# Nanobody substitutions against a Knr4/Smi1-like protein

The target was a Knr4/Smi1-like domain-containing protein from an Actinomycetota bacterium.

Target sequence: MLASSARSGQSARVSDESVEQALSICEGHANGHYAGPRSELIPAAEAALGFSFPPSYRQFIERLGAGSIGSFEVYGLTGQPFTGVVPDAVGRTLHDRNGPSRLPHTMLIIGSDGMGGDYVLDVSKGAEPPVEVWEGGRSVPGQQLERVGVSFGSWLLENVRIQART

Starting nanobody, numbered sequentially: EVQLQESGGGLVQAGGSLRLSCAASGRTSSIRFMGWFRQAPGKEREFVAEIEVGRDWTYYADSVKGRFTISRDNAKNTVYLQMNSLKPEDTAVYYCAANERFREDEIYWGQGTQVTVSS

Here is the predicted structure of the unmutated complex.
Amino acid sequence: MLASSARSGQSARVSDESVEQALSICEGHANGHYAGPRSELIPAAEAALGFSFPPSYRQFIERLGAGSIGSFEVYGLTGQPFTGVVPDAVGRTLHDRNGPSRLPHTMLIIGSDGMGGDYVLDVSKGAEPPVEVWEGGRSVPGQQLERVGVSFGSWLLENVRIQART
Amino acid sequence: EVQLQESGGGLVQAGGSLRLSCAASGRTSSIRFMGWFRQAPGKEREFVAEIEVGRDWTYYADSVKGRFTISRDNAKNTVYLQMNSLKPEDTAVYYCAANERFREDEIYWGQGTQVTVSS
Repeated sequence: MLASSARSGQSARVSDESVEQALSICEGHANGHYAGPRSELIPAAEAALGFSFPPSYRQFIERLGAGSIGSFEVYGLTGQPFTGVVPDAVGRTLHDRNGPSRLPHTMLIIGSDGMGGDYVLDVSKGAEPPVEVWEGGRSVPGQQLERVGVSFGSWLLENVRIQART
Repeated sequence: EVQLQESGGGLVQAGGSLRLSCAASGRTSSIRFMGWFRQAPGKEREFVAEIEVGRDWTYYADSVKGRFTISRDNAKNTVYLQMNSLKPEDTAVYYCAANERFREDEIYWGQGTQVTVSS
């Protein structure tokens, strides 16, 4: 059956192309502000979190670290306070695990929706999980969350394209 | 432009407490983080604490965690550093720091306020 083979192969290729396309736009856009490559911080970050990053998010860290393009922000690894262009994703995630947010320990916070919700990647949902919204103080573990992207790569691409037009 | 003014420094006995204030003025609507650094004589300036404006996320250096508390008054664009259980090694000039949304790689600094902890 071509459908089952095509879905597996098509999904992986689309994810790789989406994140690379997004990163190219980020690197070429004048309104981008990034921490820079942070590959050296990944082992400590994953150890502190207790899980490995999705491959597309790892690529973002390796190329840009963390940052923003226009008004769109992506949390990442900044290395030091006040040297990051956005909040550090690990610091933000660990803070919310230990607070009233009740953030599940399989989730990584990668941004804010500006309306009280956080964008998250839940590594329990696959190697390239969807981008979902966690509303601290309202969301509960096990709840089906609003999905705003099918993967980090496609979510990143969609949002950076919006910023590149402006 | 963002301008920062510290106050509240002084001389205090070991084990005592002090509260620093930092008022921000100018283009304050774009401030993303406010915080504190300190510099002891002959040493490099080091991070102490920060707070994210609007979300009140806080982060502390290990050397002050549990003893210092950063807080913010939204209405006054002012941050505070409550310093408890002070030690002589906390002696330093304390600098308020801030950065702006979308320009977070540029840090604004206050002029500093001296904190001296005597044994």

All structures and outcomes here are model predictions, and none was tested experimentally.

## CDR2 beside target P81

The first mutant, Y59D, replaced a CDR2 tyrosine that rested against target P81. It was predicted to be harmful. No reliable pose emerged, so contacts cannot explain this, though a charge may be unwelcome beside the nonpolar proline.

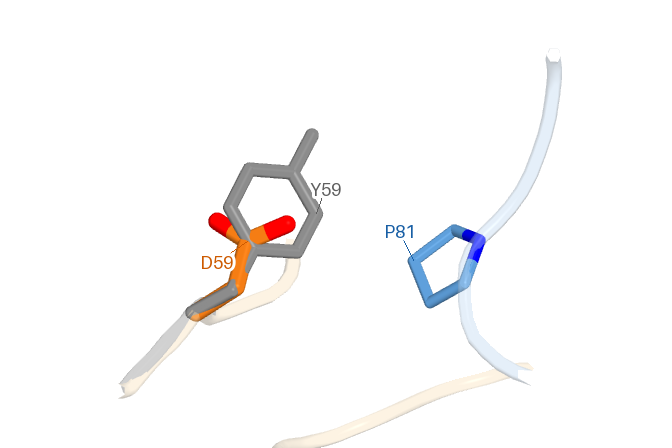
Y59D overlaid on the earlier pose near target P81, with the old side chain gray, the new one orange and target residues blue. Throughout, dashed lines are the polar contacts of just the one model drawn; some don't hold up in repeat predictions, and the text doesn't count them.

Y59N replaced the same ring on target P81 with a neutral amide. The calculation favored it, making it the running best. N59 only grazed P81, so the ring seemed dispensable. Since asparagine and aspartate are similar in size, charge probably separated them.

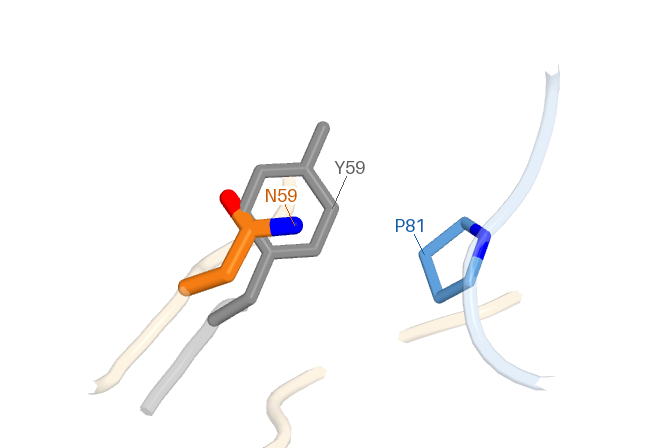
Y59N beside target P81.

## The target's 81–87 loop and its surroundings

E50V+E104F removed two glutamates. In CDR2, E50 had lain against target P81 and F82, while E104 in CDR3 had touched target V85 and hydrogen-bonded to target H33. Computed binding went up, and both were kept.

The pose shifted, with V50 meeting target F82 and V85, and F104 settling among target Y34, A35, G67, T78 and P87. Hydrophobic side chains probably suited these largely nonpolar surfaces better than carboxylates, which are costly to strip of water. Neither substitution was tried alone.

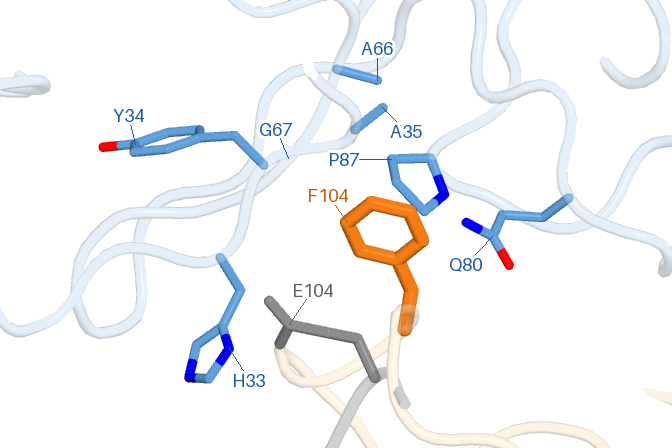
E104F with target H33, Y34, A35, G67 and P87.

R32E+F33A changed CDR1, where R32 formed a salt bridge with target E73 and touched target V86, and F33 leaned on target V85 and V86. The pair was predicted to be helpful and joined the running best.

E32 still touched V86 but put a like charge near E73, and A33 hardly reached the target. Meanwhile, nanobody E52 gained contact with target V85 and V86. Removing the ring may have let that loop settle against CDR2, although the gain cannot be assigned to either substitution.

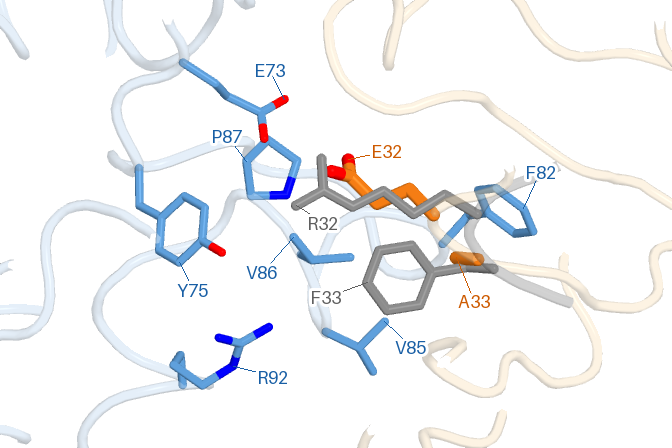
R32E+F33A with target E73, F82, V85 and V86.

## CDR2 against the target's 91–96 helix

V53W+W57Y+T58M came next. W57 had covered target G84, V85, G91, R92 and H95, whereas T58 only brushed target V85 and V53 had no lasting contact. The calculation favored this mutant, and all three substitutions were carried forward.

Y57 retained those contacts except G84 and added a hydrogen bond to the target's G91 backbone. W53 and M58 stayed as peripheral as their predecessors. Tyrosine, with both a flat ring and a hydroxyl, offered the most visible explanation, but it was not isolated.

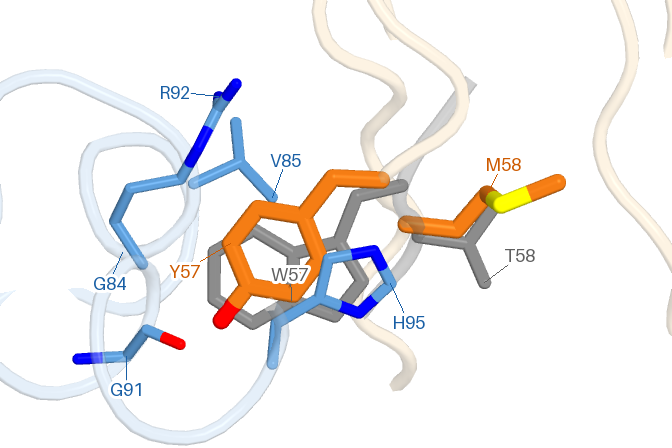
W57Y+T58M with target G84, V85, G91, R92 and H95.

## The base of CDR3 around target F82

In A98M+E100V+I107L, the outgoing I107 sat against target F82, A98 scarcely reached it, and E100 had no regular partner. Computed binding fell sharply. The new residues made much the same contacts, but nanobody Y57 lost target R92 and nanobody F102 lost target F72, suggesting an indirect disturbance.

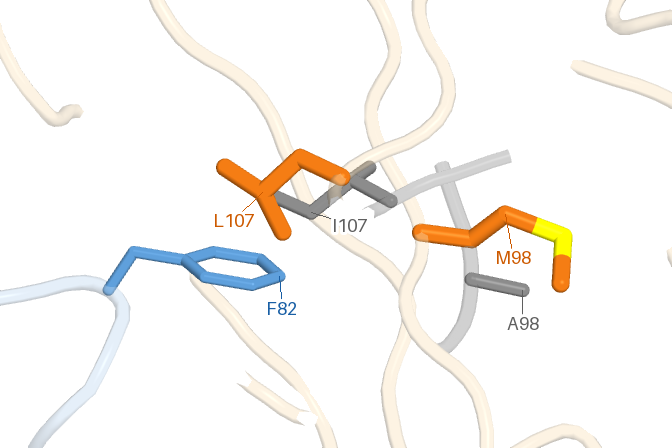
A98M and I107L, from the triple mutant, near target F82.

D56G+A98M+I107L combined the two substitutions near target F82 with removal of a CDR2 aspartate that grazed target H95. It was predicted to be harmless but no better, so the running best stood. G56 made no lasting contact, L107 still met F82, and nanobody E52 lost its salt bridge to target R92.

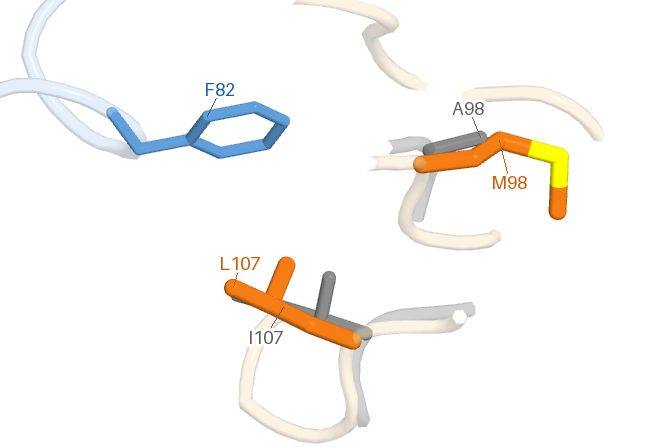
A98M and I107L, from the mutant including D56G, near target F82.

A98M alone enlarged the alanine at the fringe of target F82. Computed binding stayed about level, and it was not kept. Methionine hardly touched F82 either, so the extra length apparently added nothing useful.

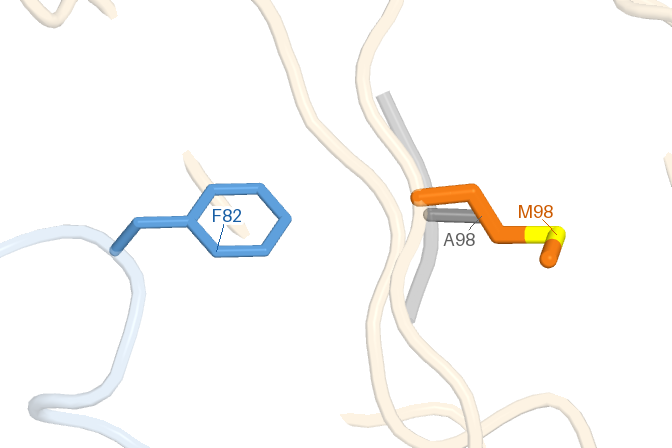
A98M near target F82.

A98M+I107L again altered the residue grazing target F82 and the one resting on it, this time with D56 intact. The calculation strongly disfavored it.

L107 reached target P81 as well as F82, while nanobody F47 and N59 lost their contacts with P81. Because A98M alone was neutral, leucine was implicated in this background, perhaps because its different branching displaced the target loop. The contacts did not explain why adding D56G made the pair tolerable.

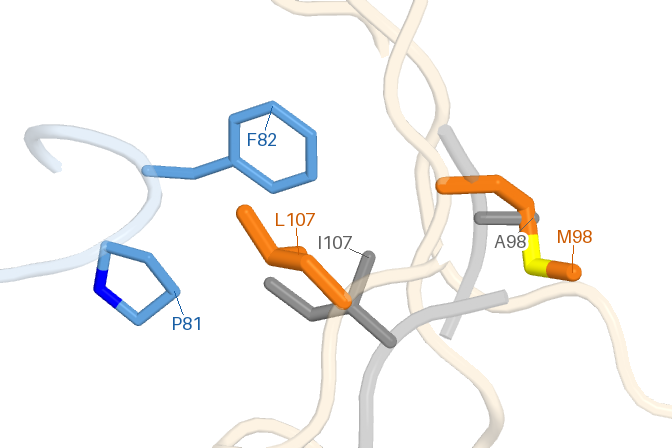
A98M+I107L with target P81 and F82.

E100V+I107L changed the noncontacting glutamate and the isoleucine on target F82, leaving A98 in place. It was predicted to be very harmful. V100 found no partner, L107 again reached target P81, and nanobody Y57 lost its hydrogen bond to target G91. Either substitution could have been responsible.

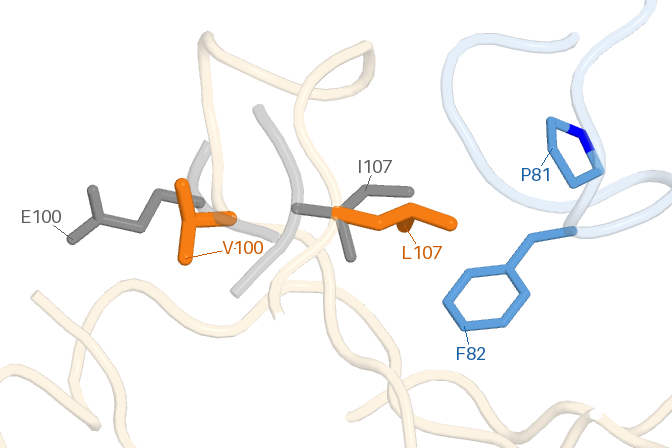
E100V+I107L with target P81 and F82.

A98M+E100V kept I107 and replaced two residues with little or no target contact. Computed binding dropped steeply.

Neither new side chain engaged the target further, yet nanobody F47 lost target P81 and F82, and the Y57 hydrogen bond disappeared again. Comparison with A98M alone pointed to E100V, possibly acting through the shape of CDR3. All four strongly disfavored combinations here gained a hydrogen bond from nanobody E52 to the target's V86 backbone, so an extra bond was no guarantee of improvement.

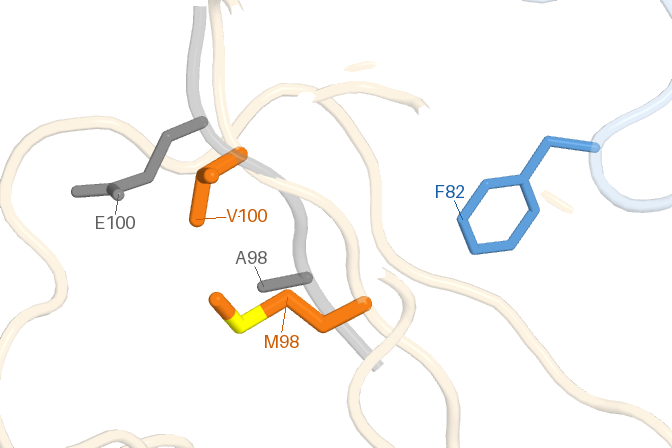
A98M+E100V near target F82.

## CDR3 at target residues 68–73

F102W enlarged a ring that nestled against target S68, S71, F72 and E73, in a residue whose backbone hydrogen-bonded to S68. The calculation disfavored it by a wide margin. The pose shifted, and W102 touched only target H33 and S68, without the hydrogen bond. The indole was probably too bulky for the phenylalanine's site.

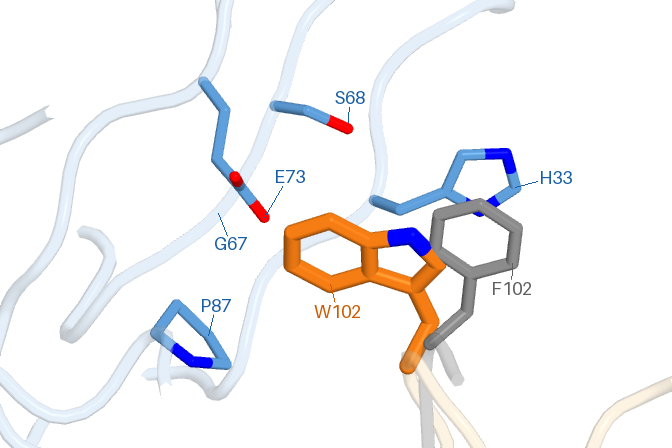
F102W with target H33, G67, S68, E73 and P87, the old binder overlaid on the new pose.

## CDR2 near target H95, and the F82 contact

D56L put a hydrophobic residue in place of the aspartate skimming target H95. It was predicted to be severely harmful. L56 had no persistent contact, and nanobody N59 and F102 lost their holds on target P81 and F72, respectively. Local contacts offered little explanation for so large an effect.

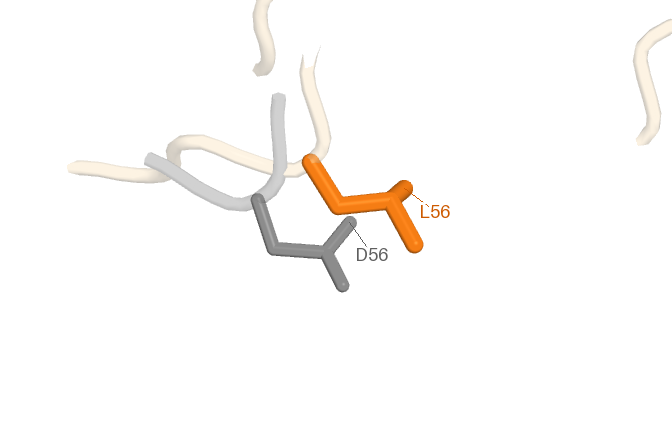
D56L, with no target residue close enough to be drawn.

D56G removed that same side chain near target H95 altogether. Computed binding was essentially unchanged, and the running best stayed. G56 had no lasting contact either, so leucine's penalty was unlikely to reflect losing H95. Aspartate and glycine both suit tight turns, and leucine may have distorted this one.

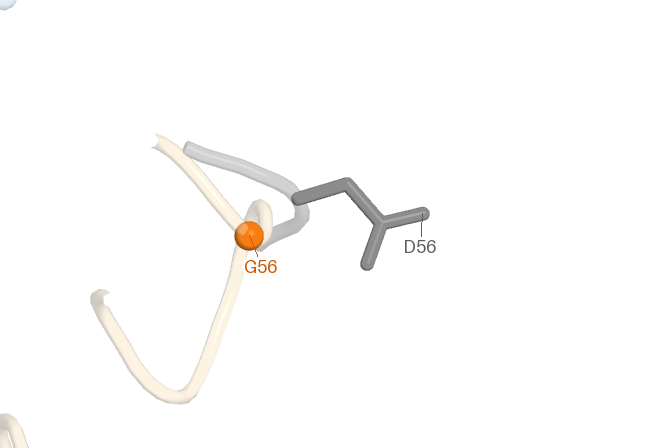
D56G, with no target residue close enough to be drawn.

Y57V+I107S shrank the tyrosine on target V85, G91, R92 and H95, along with the isoleucine on target F82. Computed binding went far down. V57 no longer held the target, and S107 merely brushed target G79. Both were probably too short to reach the former partners, though their shares of the loss were not separated.

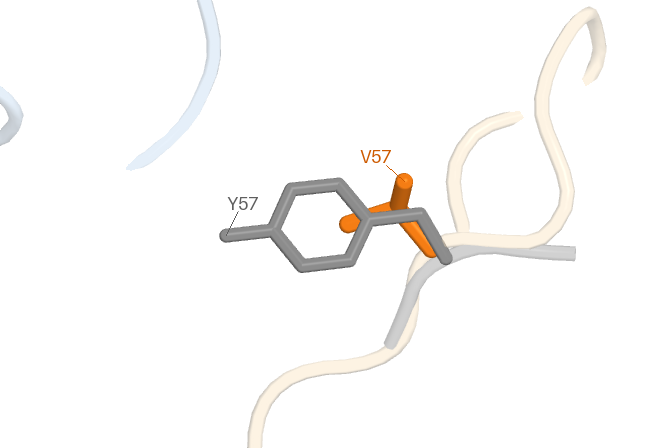
Y57V, the old binder overlaid on the new pose, with no target residue close enough to be drawn.

## What the target wants from a binder

The best design carried R32E+F33A+E50V+V53W+W57Y+T58M+Y59N+E104F. Its predicted binding was far better than the start's, with a confidently modelled interface.

Final nanobody: EVQLQESGGGLVQAGGSLRLSCAASGRTSSIEAMGWFRQAPGKEREFVAVIEWGRDYMNYADSVKGRFTISRDNAKNTVYLQMNSLKPEDTAVYYCAANERFRFDEIYWGQGTQVTVSS

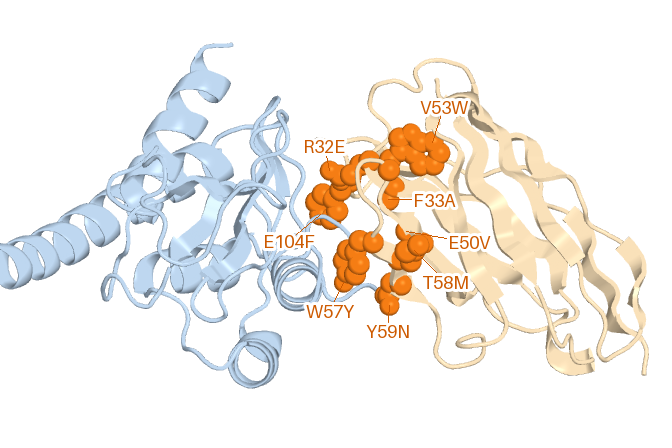
The whole final complex, with the target pale blue, the binder pale orange and side chains that differ from the start as orange spheres.

The predictions favored a largely hydrophobic cradle for target F82, formed by nanobody F37, F47, V50, A97, N99 and I107. They also favored aromatics in three places: Y57 against the target helix at G91–H95, phenylalanine rather than tryptophan at 102, and F104 by target Y34, A35 and P87. Support for V50, Y57 and F104 came only from combined substitutions.

Polar contacts completed the modelled interface. Neutral N59 hydrogen-bonded to the target's P81 backbone, nanobody E52 paired with target R92, nanobody R55 with target D96 and D118, and nanobody D105 bonded to target H33.

In the nanobody, the calculations argued against aspartate at 59, leucine at 56 and shrinking 57 and 107 together. They favored keeping E100 and I107, since combinations replacing them were usually much worse. Even positions with little target contact, such as 56 and 100, were not free to take a hydrophobic side chain.